The target is a RelE family toxin from a type II toxin-antitoxin system of Maribellus sediminis. The site combines a strand near its N-terminus, the helices that follow, and a short stretch farther along the chain.

Target sequence: MGKNYKIVFRKSAEKQLLKLPKETARNILKQIQSLSANPVPSRSKKMAGFDNVFRLRFRNYRIVYRIEKDELIIEIIKIGHRQNIYK

Starting antibody Fv: VH: EVQLVESGGGLVQPGGSLRLSCAASGFKSKIQVTHWVRQAPGKGLEWVASILDWVSLTSYADSVKGRFTISADTSKNTAYLQMNSLRAEDTAVYYCARQELPLSQWFFLSFGGPKQYWGQGTLVTVSS VL: DIQMTQSPSSLSASVGDRVTITCRASQSIGSYLAWYQQKPGKAPKLLIYSASTLQSGVPSRFSGSRSGTDFTLTISSLQPEDFATYYCQQVLSLGSTFGQGTKVEIK

Folding the sequences together gives this model.
């Protein structure tokens, strides 16, 4: 029996999502929604230098998120094209 | 002021169809999550369906999957519930509701949350 | 699906009584639980969110608490306007399930 996580978006991630084509945003949101039951899937990697920050790969996009286990929260920090995600 | 108004309820025979509307006004965010919650006479609240309107990301209760379709027209700030293959057990008052949390970085895109705003409800009766 | 088991289904109480209503989640939901009040013929009204935070405008006689997967709504001194049906709801996901409801009746 796994735990489900509440998914929330940082304001900056919300803004980045709104700049994407609607079909792309919908598909990214489906990927993000699946994190609720599977917070570290095979396409996600822990980011170096952070205890609880991860990067999910989806096509040419990256989703940076934080897991807060005590509050059962996944916070979406950043969404961007792989060329721009680290700037 | 913030307002939600349901319409489209009525009497319909089993197997029939009905389309409910939820007209919203006074909300500041241009992207909303709208929910349908129903209550059979003398019974409790049952979640029916939800939509994140901007991208039409939907979710349905098992009891209505395949029969009900939630949709939204963001230009009219209106959500819809198309109900097909209606059954007697679908008889209920249908409420639309919108969630909002105390404002922070996650107000618009939280998947789930308390239902702060409710419409008045519209009655659907499915009877021979 | 996360099941919410609410108890009791009904209770009788007098004005001034302390009333306690409980909900149990079938799995961990953190503090993502809301409490609603509903009067006959009216839409539900949000009382408490995040298990224990009062919604704006809700009297301080209402309080909420959590112990693991058990959640409690307390009315410290029942008032005439508090005779209603109360519902809990897990609010973790879009598919948010409700408890069965607790009707609070005048004794």
């Amino acid at each position: 029996m796994g735990k489900n996580y509440k998914i929330v978006f940082r304001k900056s991630a919300e803004k980045q999502l709104l700049k994407l084509p609607k079909e792309t945003a919908r598909n990214i949101l489906k990927q993000i929604q699946s994190l609720s039951a599977n917070p570290v899937p095979s396409r996600s990697k822990k980011m170096a230098g952070f205890d609880n920050v991860f990067r999910l790969r989806f096509r040419n996009y990256r989703i940076v998120y934080r897991i807060e286990k005590d509050e059962l929260i996944i916070e979406i920090i950043k969404i961007g094209h792989r060329q721009n995600i680290y700037k | 002021e913030v307002q939600l108004v349901e319409s489209g309820g009525g009497l319909v025979q089993p197997g029939g169809s009905l389309r409910l509307s939820c007209a919203a006004s006074g909300f500041k965010s241009k992207i909303q999550v709208t929910h349908w919650v129903r209550q059979a006479p003398g019974k409790g609240l049952e979640w029916v369906a939800s939509i994140l309107d901007w991208v039409s990301l939907t979710s349905y209760a098992d009891s209505v999957k395949g029969r009900f379709t939630i949709s939204a027209d963001t230009s009219k700030n209106t959500a819809y519930l198309q109900m097909n293959s209606l059954r007697a057990e679908d008889t209920a008052v249908y409420y639309c509701a919108r969630q909002e949390l105390p404002l922070s970085q996650w107000f618009f895109l939280s998947f789930g949350g308390p239902k702060q705003y409710w419409g008045q409800g519209t009655l659907v009766t499915v009877s021979s | 699906d996360i099941q919410m088991t609410q108890s009791p289904s009904s209770l009788s109480a007098s004005v001034g009584d302390r009333v306690t209503i409980t909900c149990r989640a079938s799995q961990s939901i953190g503090s993502y639980l809301a409490w609603y009040q509903q009067k006959p013929g009216k839409a539900p009204k949000l009382l408490i969110y995040s298990a224990s935070t009062l919604q704006s405008g809700v009297p301080s006689r209402f309080s909420g608490s959590r112990s693991g997967t058990d959640f409690t709504l307390t009315i410290s001194s029942l008032q005439p306007e508090d005779f209603a049906t109360y519902y809990c709801q897990q609010v973790l996901s879009l598919g948010s399930t409700f408890g069965q409801g607790t009707k609070v009746e005048i004794k």

Every gain, loss or lack of change described here is a computational estimate rather than a measurement, as are the structures. H: and L: mark the binder's heavy and light chains, target residues have no prefix, and numbering is sequential along each chain.

In the starting model, CDR-H2 lies against the helices, while CDR-H3 and the light chain meet the strand around Lys6. Each design is built on and compared with the reference, meaning the best design so far.

The first design, H:Trp54Ser in CDR-H2, is predicted to bind much more weakly. The tryptophan rests against Leu17, Leu18, Lys22 and Ala25, and with serine no reliable pose emerges. A small hydroxyl side chain probably cannot cover this largely nonpolar patch.

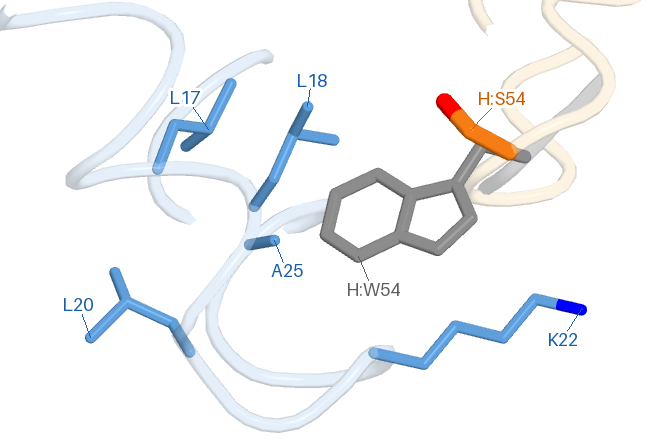
H:Trp54Ser beside Leu17, Leu18, Lys22 and Ala25, with the old side chain in gray, the new one in orange and target residues in blue. Only one of the repeated predictions is pictured each time, with dashes for its possible hydrogen bonds; the discussion ignores those that don't recur across predictions.

H:Trp54Glu also makes the modelled interaction much weaker, again without a dependable pose. Glutamate could in principle pair with Lys22, but it would put a charge beside the leucines where the indole ring sat.

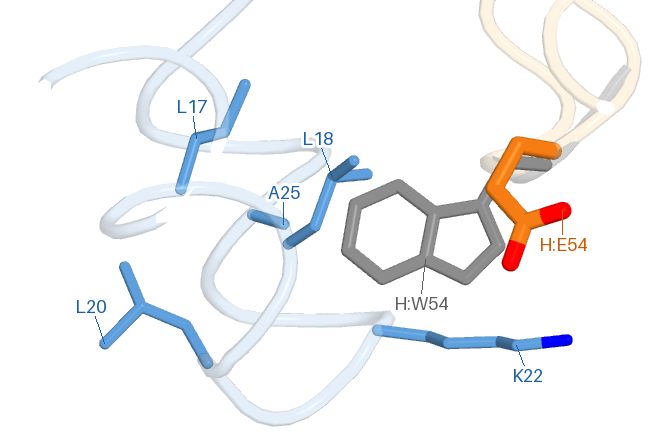
H:Trp54Glu with Leu17, Leu18, Lys22 and Ala25.

With H:Trp54Gln and H:Ser56Lys together, predicted binding is greatly reduced. H:Ser56 has a backbone hydrogen bond with Arg26 in the reference, but the new pose is too uncertain to interpret. Losing the tryptophan may be explanation enough, so the lysine's effect is unknown.

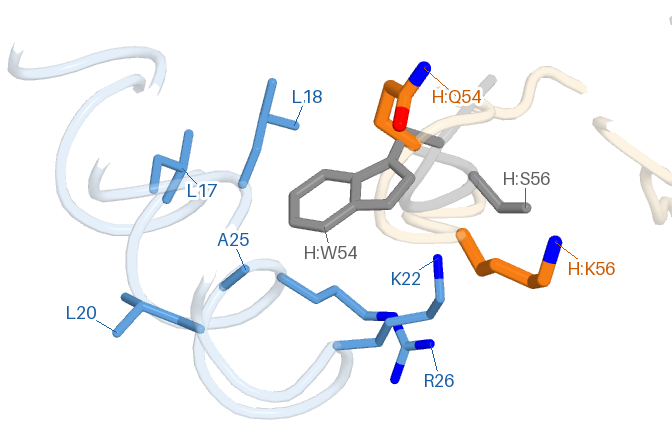
H:Trp54Gln and H:Ser56Lys with Leu17, Leu18, Lys22, Ala25 and Arg26.

L:Ser93Ile, in CDR-L3, is computed to be favorable. The serine has no consistent partner, whereas isoleucine sits against Asn4, and L:Gln27 gains a hydrogen bond to that same residue. The larger side chain seems to fill unused space beside the target's N-terminal loop. This design becomes the reference.

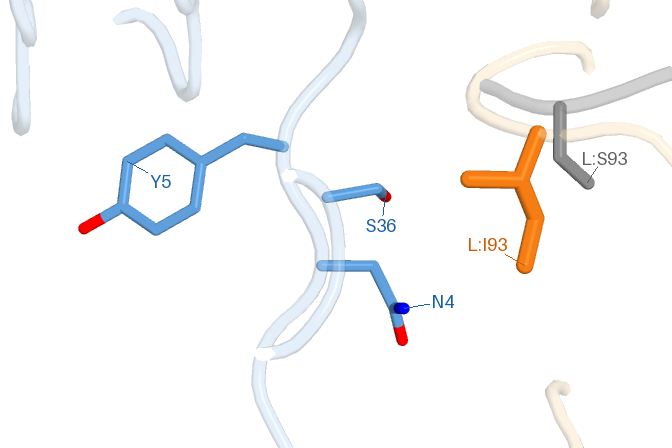
L:Ser93Ile near Asn4, Tyr5 and Ser36.

H:Phe108Tyr, in CDR-H3, leaves predicted binding essentially unchanged. Phenylalanine touches Phe9 and Glu14 and pairs its backbone with that of Phe9, while tyrosine lies against Lys6 and Val8. The trade appears even, and the reference keeps phenylalanine.

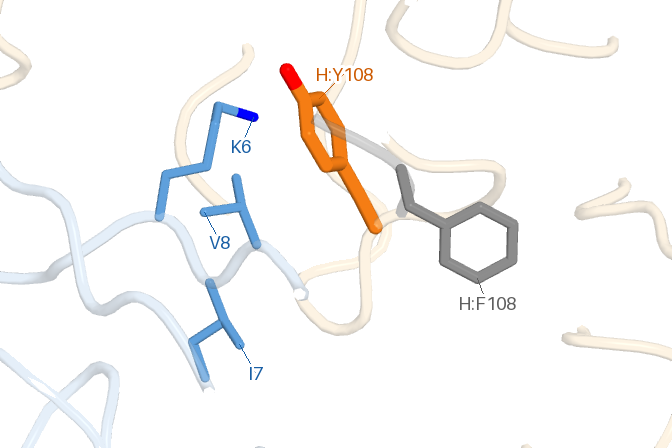
H:Phe108Tyr near Lys6, Ile7 and Val8, with the old binder overlaid on the new pose.

With L:Leu92Thr in CDR-L3, the modelled interaction gets much weaker. Leucine nestles against Asn4, Tyr5 and Lys6, but threonine holds none of them. The binder shifts, and the backbone hydrogen bond between H:Gly112 and Lys6 disappears. Threonine is probably too small and polar to support this part of the interface.

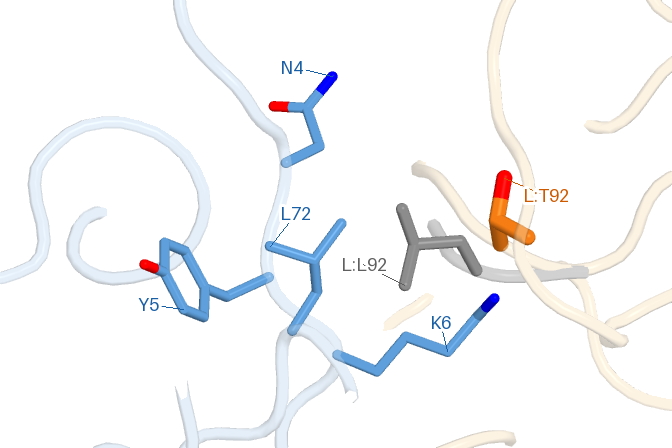
L:Leu92Thr with Asn4, Tyr5, Lys6 and Leu72.

H:Ser110Gly, in CDR-H3, reduces predicted binding. Serine hydrogen-bonds to Lys6, while glycine only grazes Gln33. The contact of H:Phe108 with Glu14 goes too, as does the bond from L:Tyr32 to the Glu71 backbone. The small polar side chain may help hold the loop against the strand.

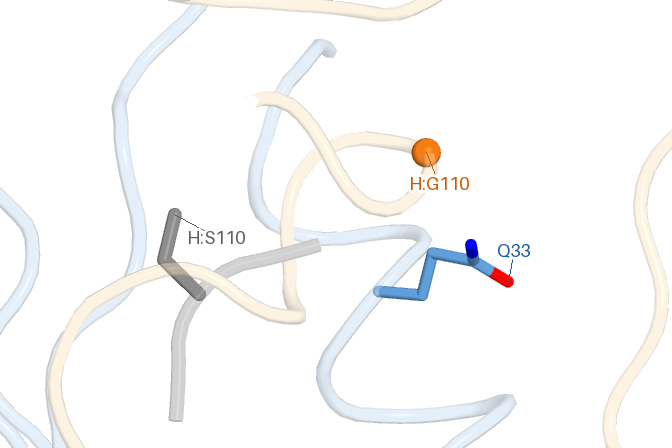
H:Ser110Gly near Gln33, with the old binder superimposed on the new pose.

The design carrying L:Tyr32Ile, in CDR-L1, is predicted to bind more weakly. Tyrosine lies against Lys6 and Ile73 and hydrogen-bonds to the Glu71 backbone. Isoleucine makes no lasting contact, and the binder moves, bringing H:Leu103 and H:Ser104 against the helix at Lys11 and Glu14. The missing ring, the missing hydroxyl or both could be responsible.

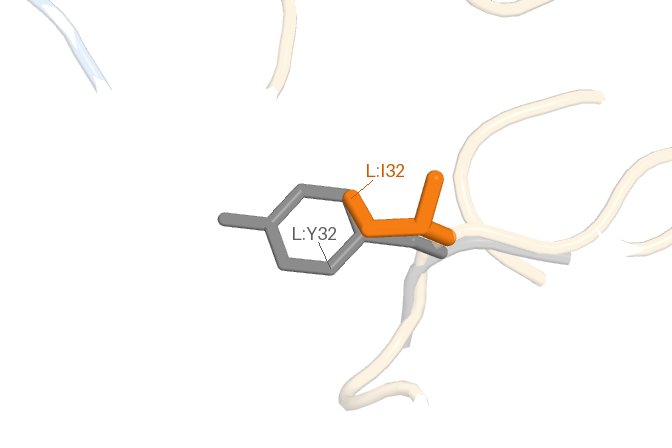
L:Tyr32Ile, with the old binder overlaid on the new pose and no target residue near enough to show.

H:Ser110Lys is computed to be strongly unfavorable. Like glycine, lysine loses the bond to Lys6 and merely brushes Gln33. Here the pose also shifts, separating H:Leu109 from Phe9 and H:Gly112 from Lys6. Both substitutions suggest that serine's hydrogen bond matters, and extra bulk and positive charge near Lys6 plausibly add to the cost.

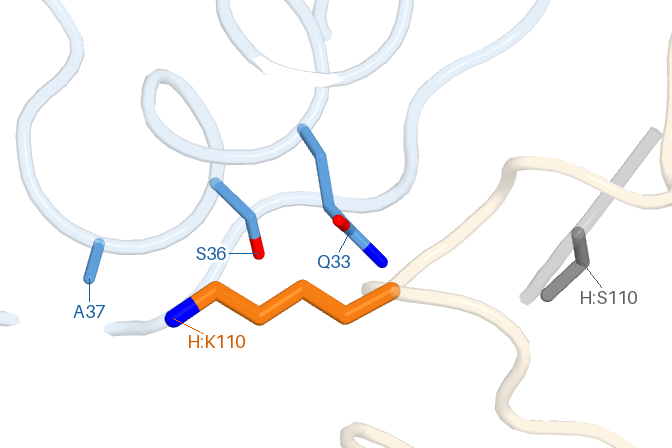
H:Ser110Lys near Gln33, Ser36 and Ala37, with the old binder placed on the new pose.

Next door, H:Leu109Pro sharply reduces predicted binding. Leucine leans on Phe9, whereas proline meets Gln33 in a rearranged complex where H:Leu103 takes over the Phe9 contact. Proline restricts the backbone and lacks an amide hydrogen, which likely suits a loop running alongside a strand poorly.

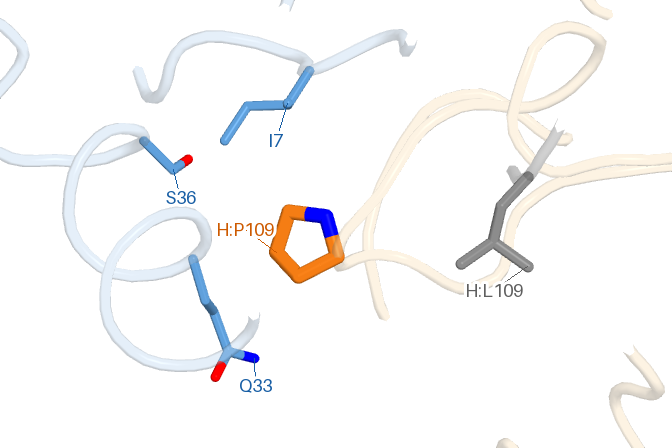
H:Leu109Pro near Ile7, Gln33 and Ser36, with the old binder overlaid on the new pose.

Combining H:Gly112Ser with L:Leu92Ile makes the modelled interaction stronger. H:Ser112 keeps the backbone hydrogen bond with Lys6, while L:Ile92 retains Tyr5 and Lys6 and exchanges Asn4 for Leu72. Elsewhere, H:Ile31 reaches Glu14 and H:Phe108 reaches Lys11. Isoleucine preserves the nonpolar bulk that threonine lacked, and serine may steady CDR-H3, but neither can be credited alone. Both enter the reference.

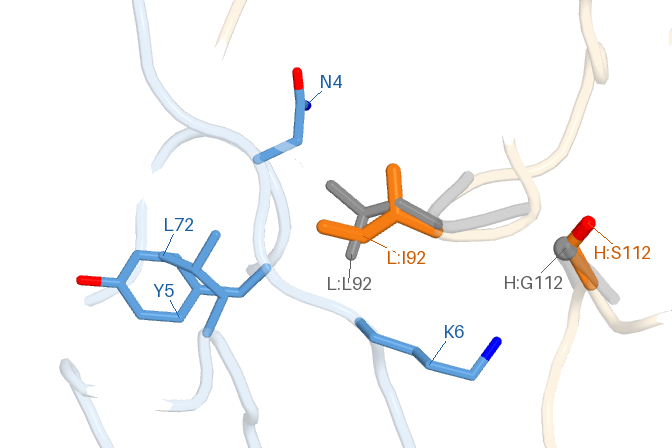
L:Leu92Ile and H:Gly112Ser with Asn4, Tyr5, Lys6 and Leu72.

A design pairing H:Val55Ile with L:Ile93His is predicted to bind far more weakly. In CDR-H2, isoleucine adds Lys22 and Leu29 to valine's contact with Arg26, and the light-chain histidine stays on Asn4 and hydrogen-bonds to it. These local contacts do not explain the drop. Losses elsewhere, including H:Phe111 against Ile7 and the L:Gln27 bond to Asn4, may contribute, but cannot be assigned to either mutation.

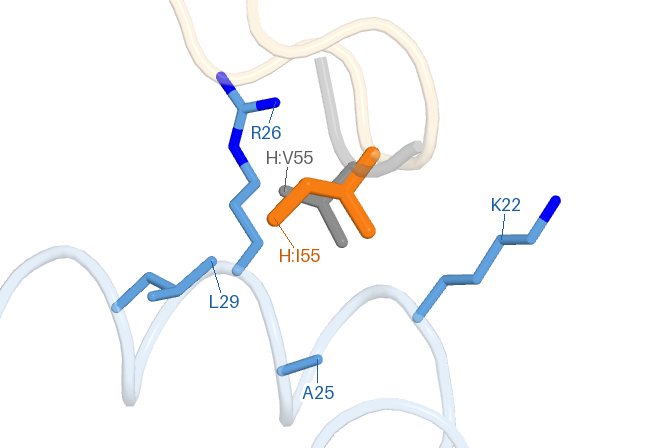
H:Val55Ile with Lys22, Ala25, Arg26 and Leu29.

H:Leu57His, in CDR-H2, greatly weakens the modelled interaction. Leucine lies along Lys30, while histidine only skims Gln33. H:Trp54 also loses Leu17, and L:Gln27 its bond to Asn4. A lysine's hydrocarbon stem offers nonpolar surface, which leucine presumably matches better than a polar ring does.

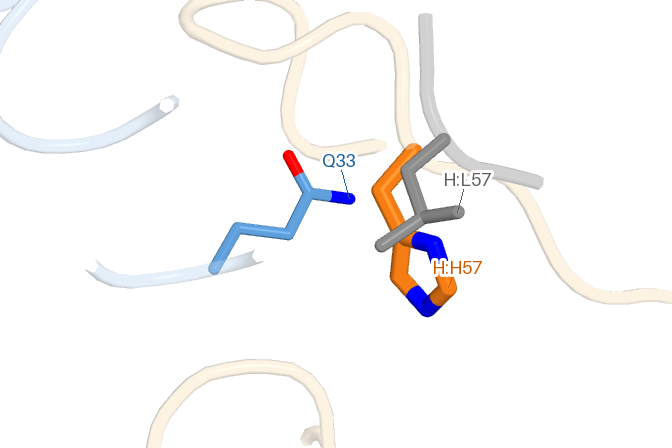
H:Leu57His near Gln33, with the old binder superimposed on the new pose.

H:Trp106Asn plus H:Ser112Arg, both in CDR-H3, is computed to be highly unfavorable. The tryptophan's light contacts with Phe9, Arg10, Lys11 and Glu75 give way to a glancing one with Ile7, and arginine loses the backbone bond to Lys6. The binder shifts, breaking the backbone pairing of H:Phe108 with Phe9. A bulky cation near Lys6 is a reasonable suspect, though removing the tryptophan could matter too.

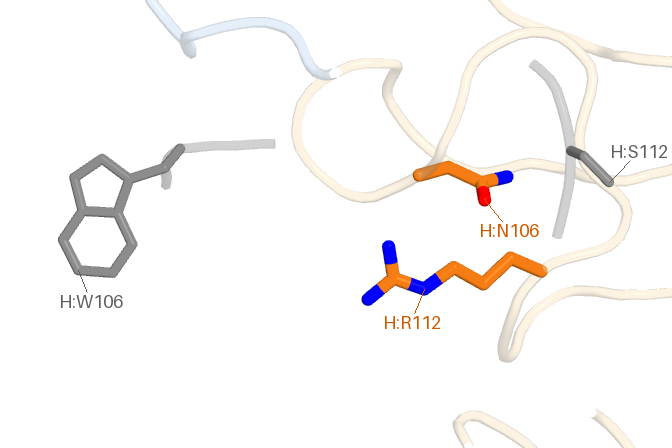
H:Trp106Asn and H:Ser112Arg, with the old binder overlaid on the new pose and no target residue within drawing range.

After H:Leu52Thr in CDR-H2, predicted binding is about the same. Leucine hardly reaches Leu29, threonine has no regular partner, and H:Val55 picks up Leu29 instead. Little seems to be lost or gained, and the reference keeps leucine.

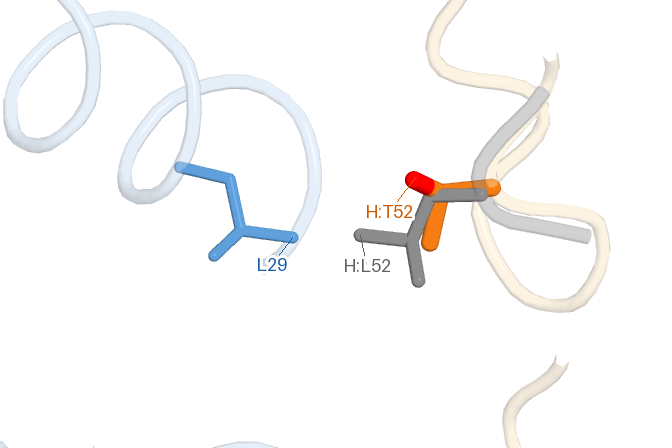
H:Leu52Thr beside Leu29.

L:Tyr32Phe improves predicted binding and is carried forward. Phenylalanine stays against Lys6 and Ile73 without the hydrogen bond to Glu71, and L:Gln27 gains contact with Met1. Taken with the isoleucine result, this suggests that the ring is what counts. The hydroxyl's bond may not repay the cost of removing it from water.

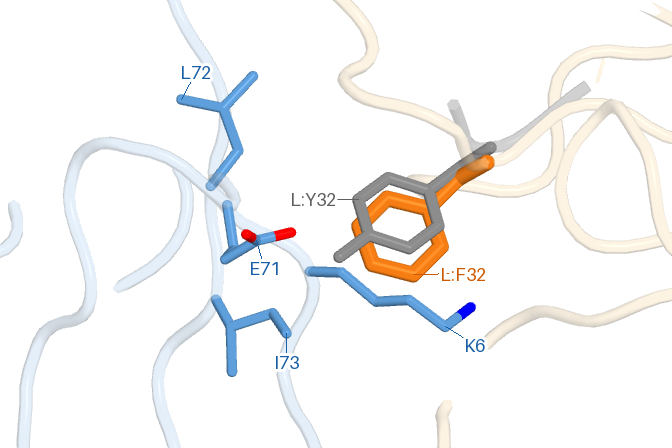
L:Tyr32Phe with Lys6, Glu71, Leu72 and Ile73.

The best design overall carries H:Gly112Ser, L:Tyr32Phe, L:Leu92Ile and L:Ser93Ile. It is predicted to bind much more tightly than the starting Fv, and its interface is modelled with confidence.

Final sequence: VH: EVQLVESGGGLVQPGGSLRLSCAASGFKSKIQVTHWVRQAPGKGLEWVASILDWVSLTSYADSVKGRFTISADTSKNTAYLQMNSLRAEDTAVYYCARQELPLSQWFFLSFSGPKQYWGQGTLVTVSS VL: DIQMTQSPSSLSASVGDRVTITCRASQSIGSFLAWYQQKPGKAPKLLIYSASTLQSGVPSRFSGSRSGTDFTLTISSLQPEDFATYYCQQVIILGSTFGQGTKVEIK

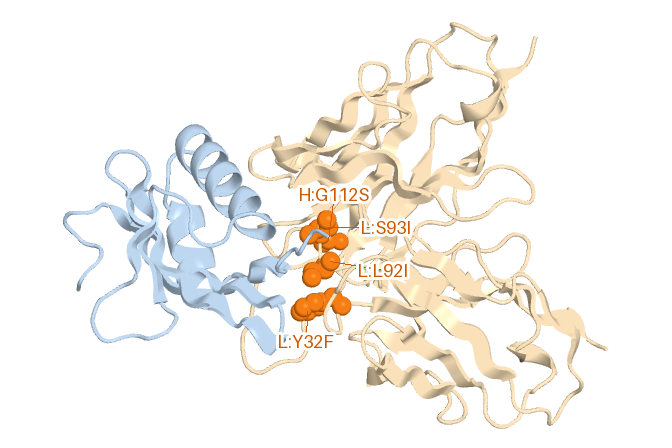
The whole final complex, with the target in pale blue, the binder in pale orange and side chains that differ from the start as orange spheres.

On the target's helices, the predictions favor nonpolar coverage: H:Trp54 over Leu17, Leu18, Lys22 and Ala25, and H:Leu57 along Lys30. Beside the strand, they favor H:Leu109 against Phe9 and small residues at H:110 and H:112, where the final serines hydrogen-bond with the Ile7 backbone and Lys6, respectively. H:Phe111 bridges strand and helix, although no mutation tests it. From the light chain, they favor an aromatic ring at L:32 against Lys6 and Ile73, and sizeable aliphatic side chains at L:92 and L:93 along Asn4 to Lys6.

The predictions argue against small or polar replacements at H:54 and L:92, histidine at H:57, proline at H:109, glycine at H:110 and losing the ring at L:32. Long, positively charged side chains near Lys6 also look best avoided, with direct evidence at H:110 and only a paired mutation at H:112.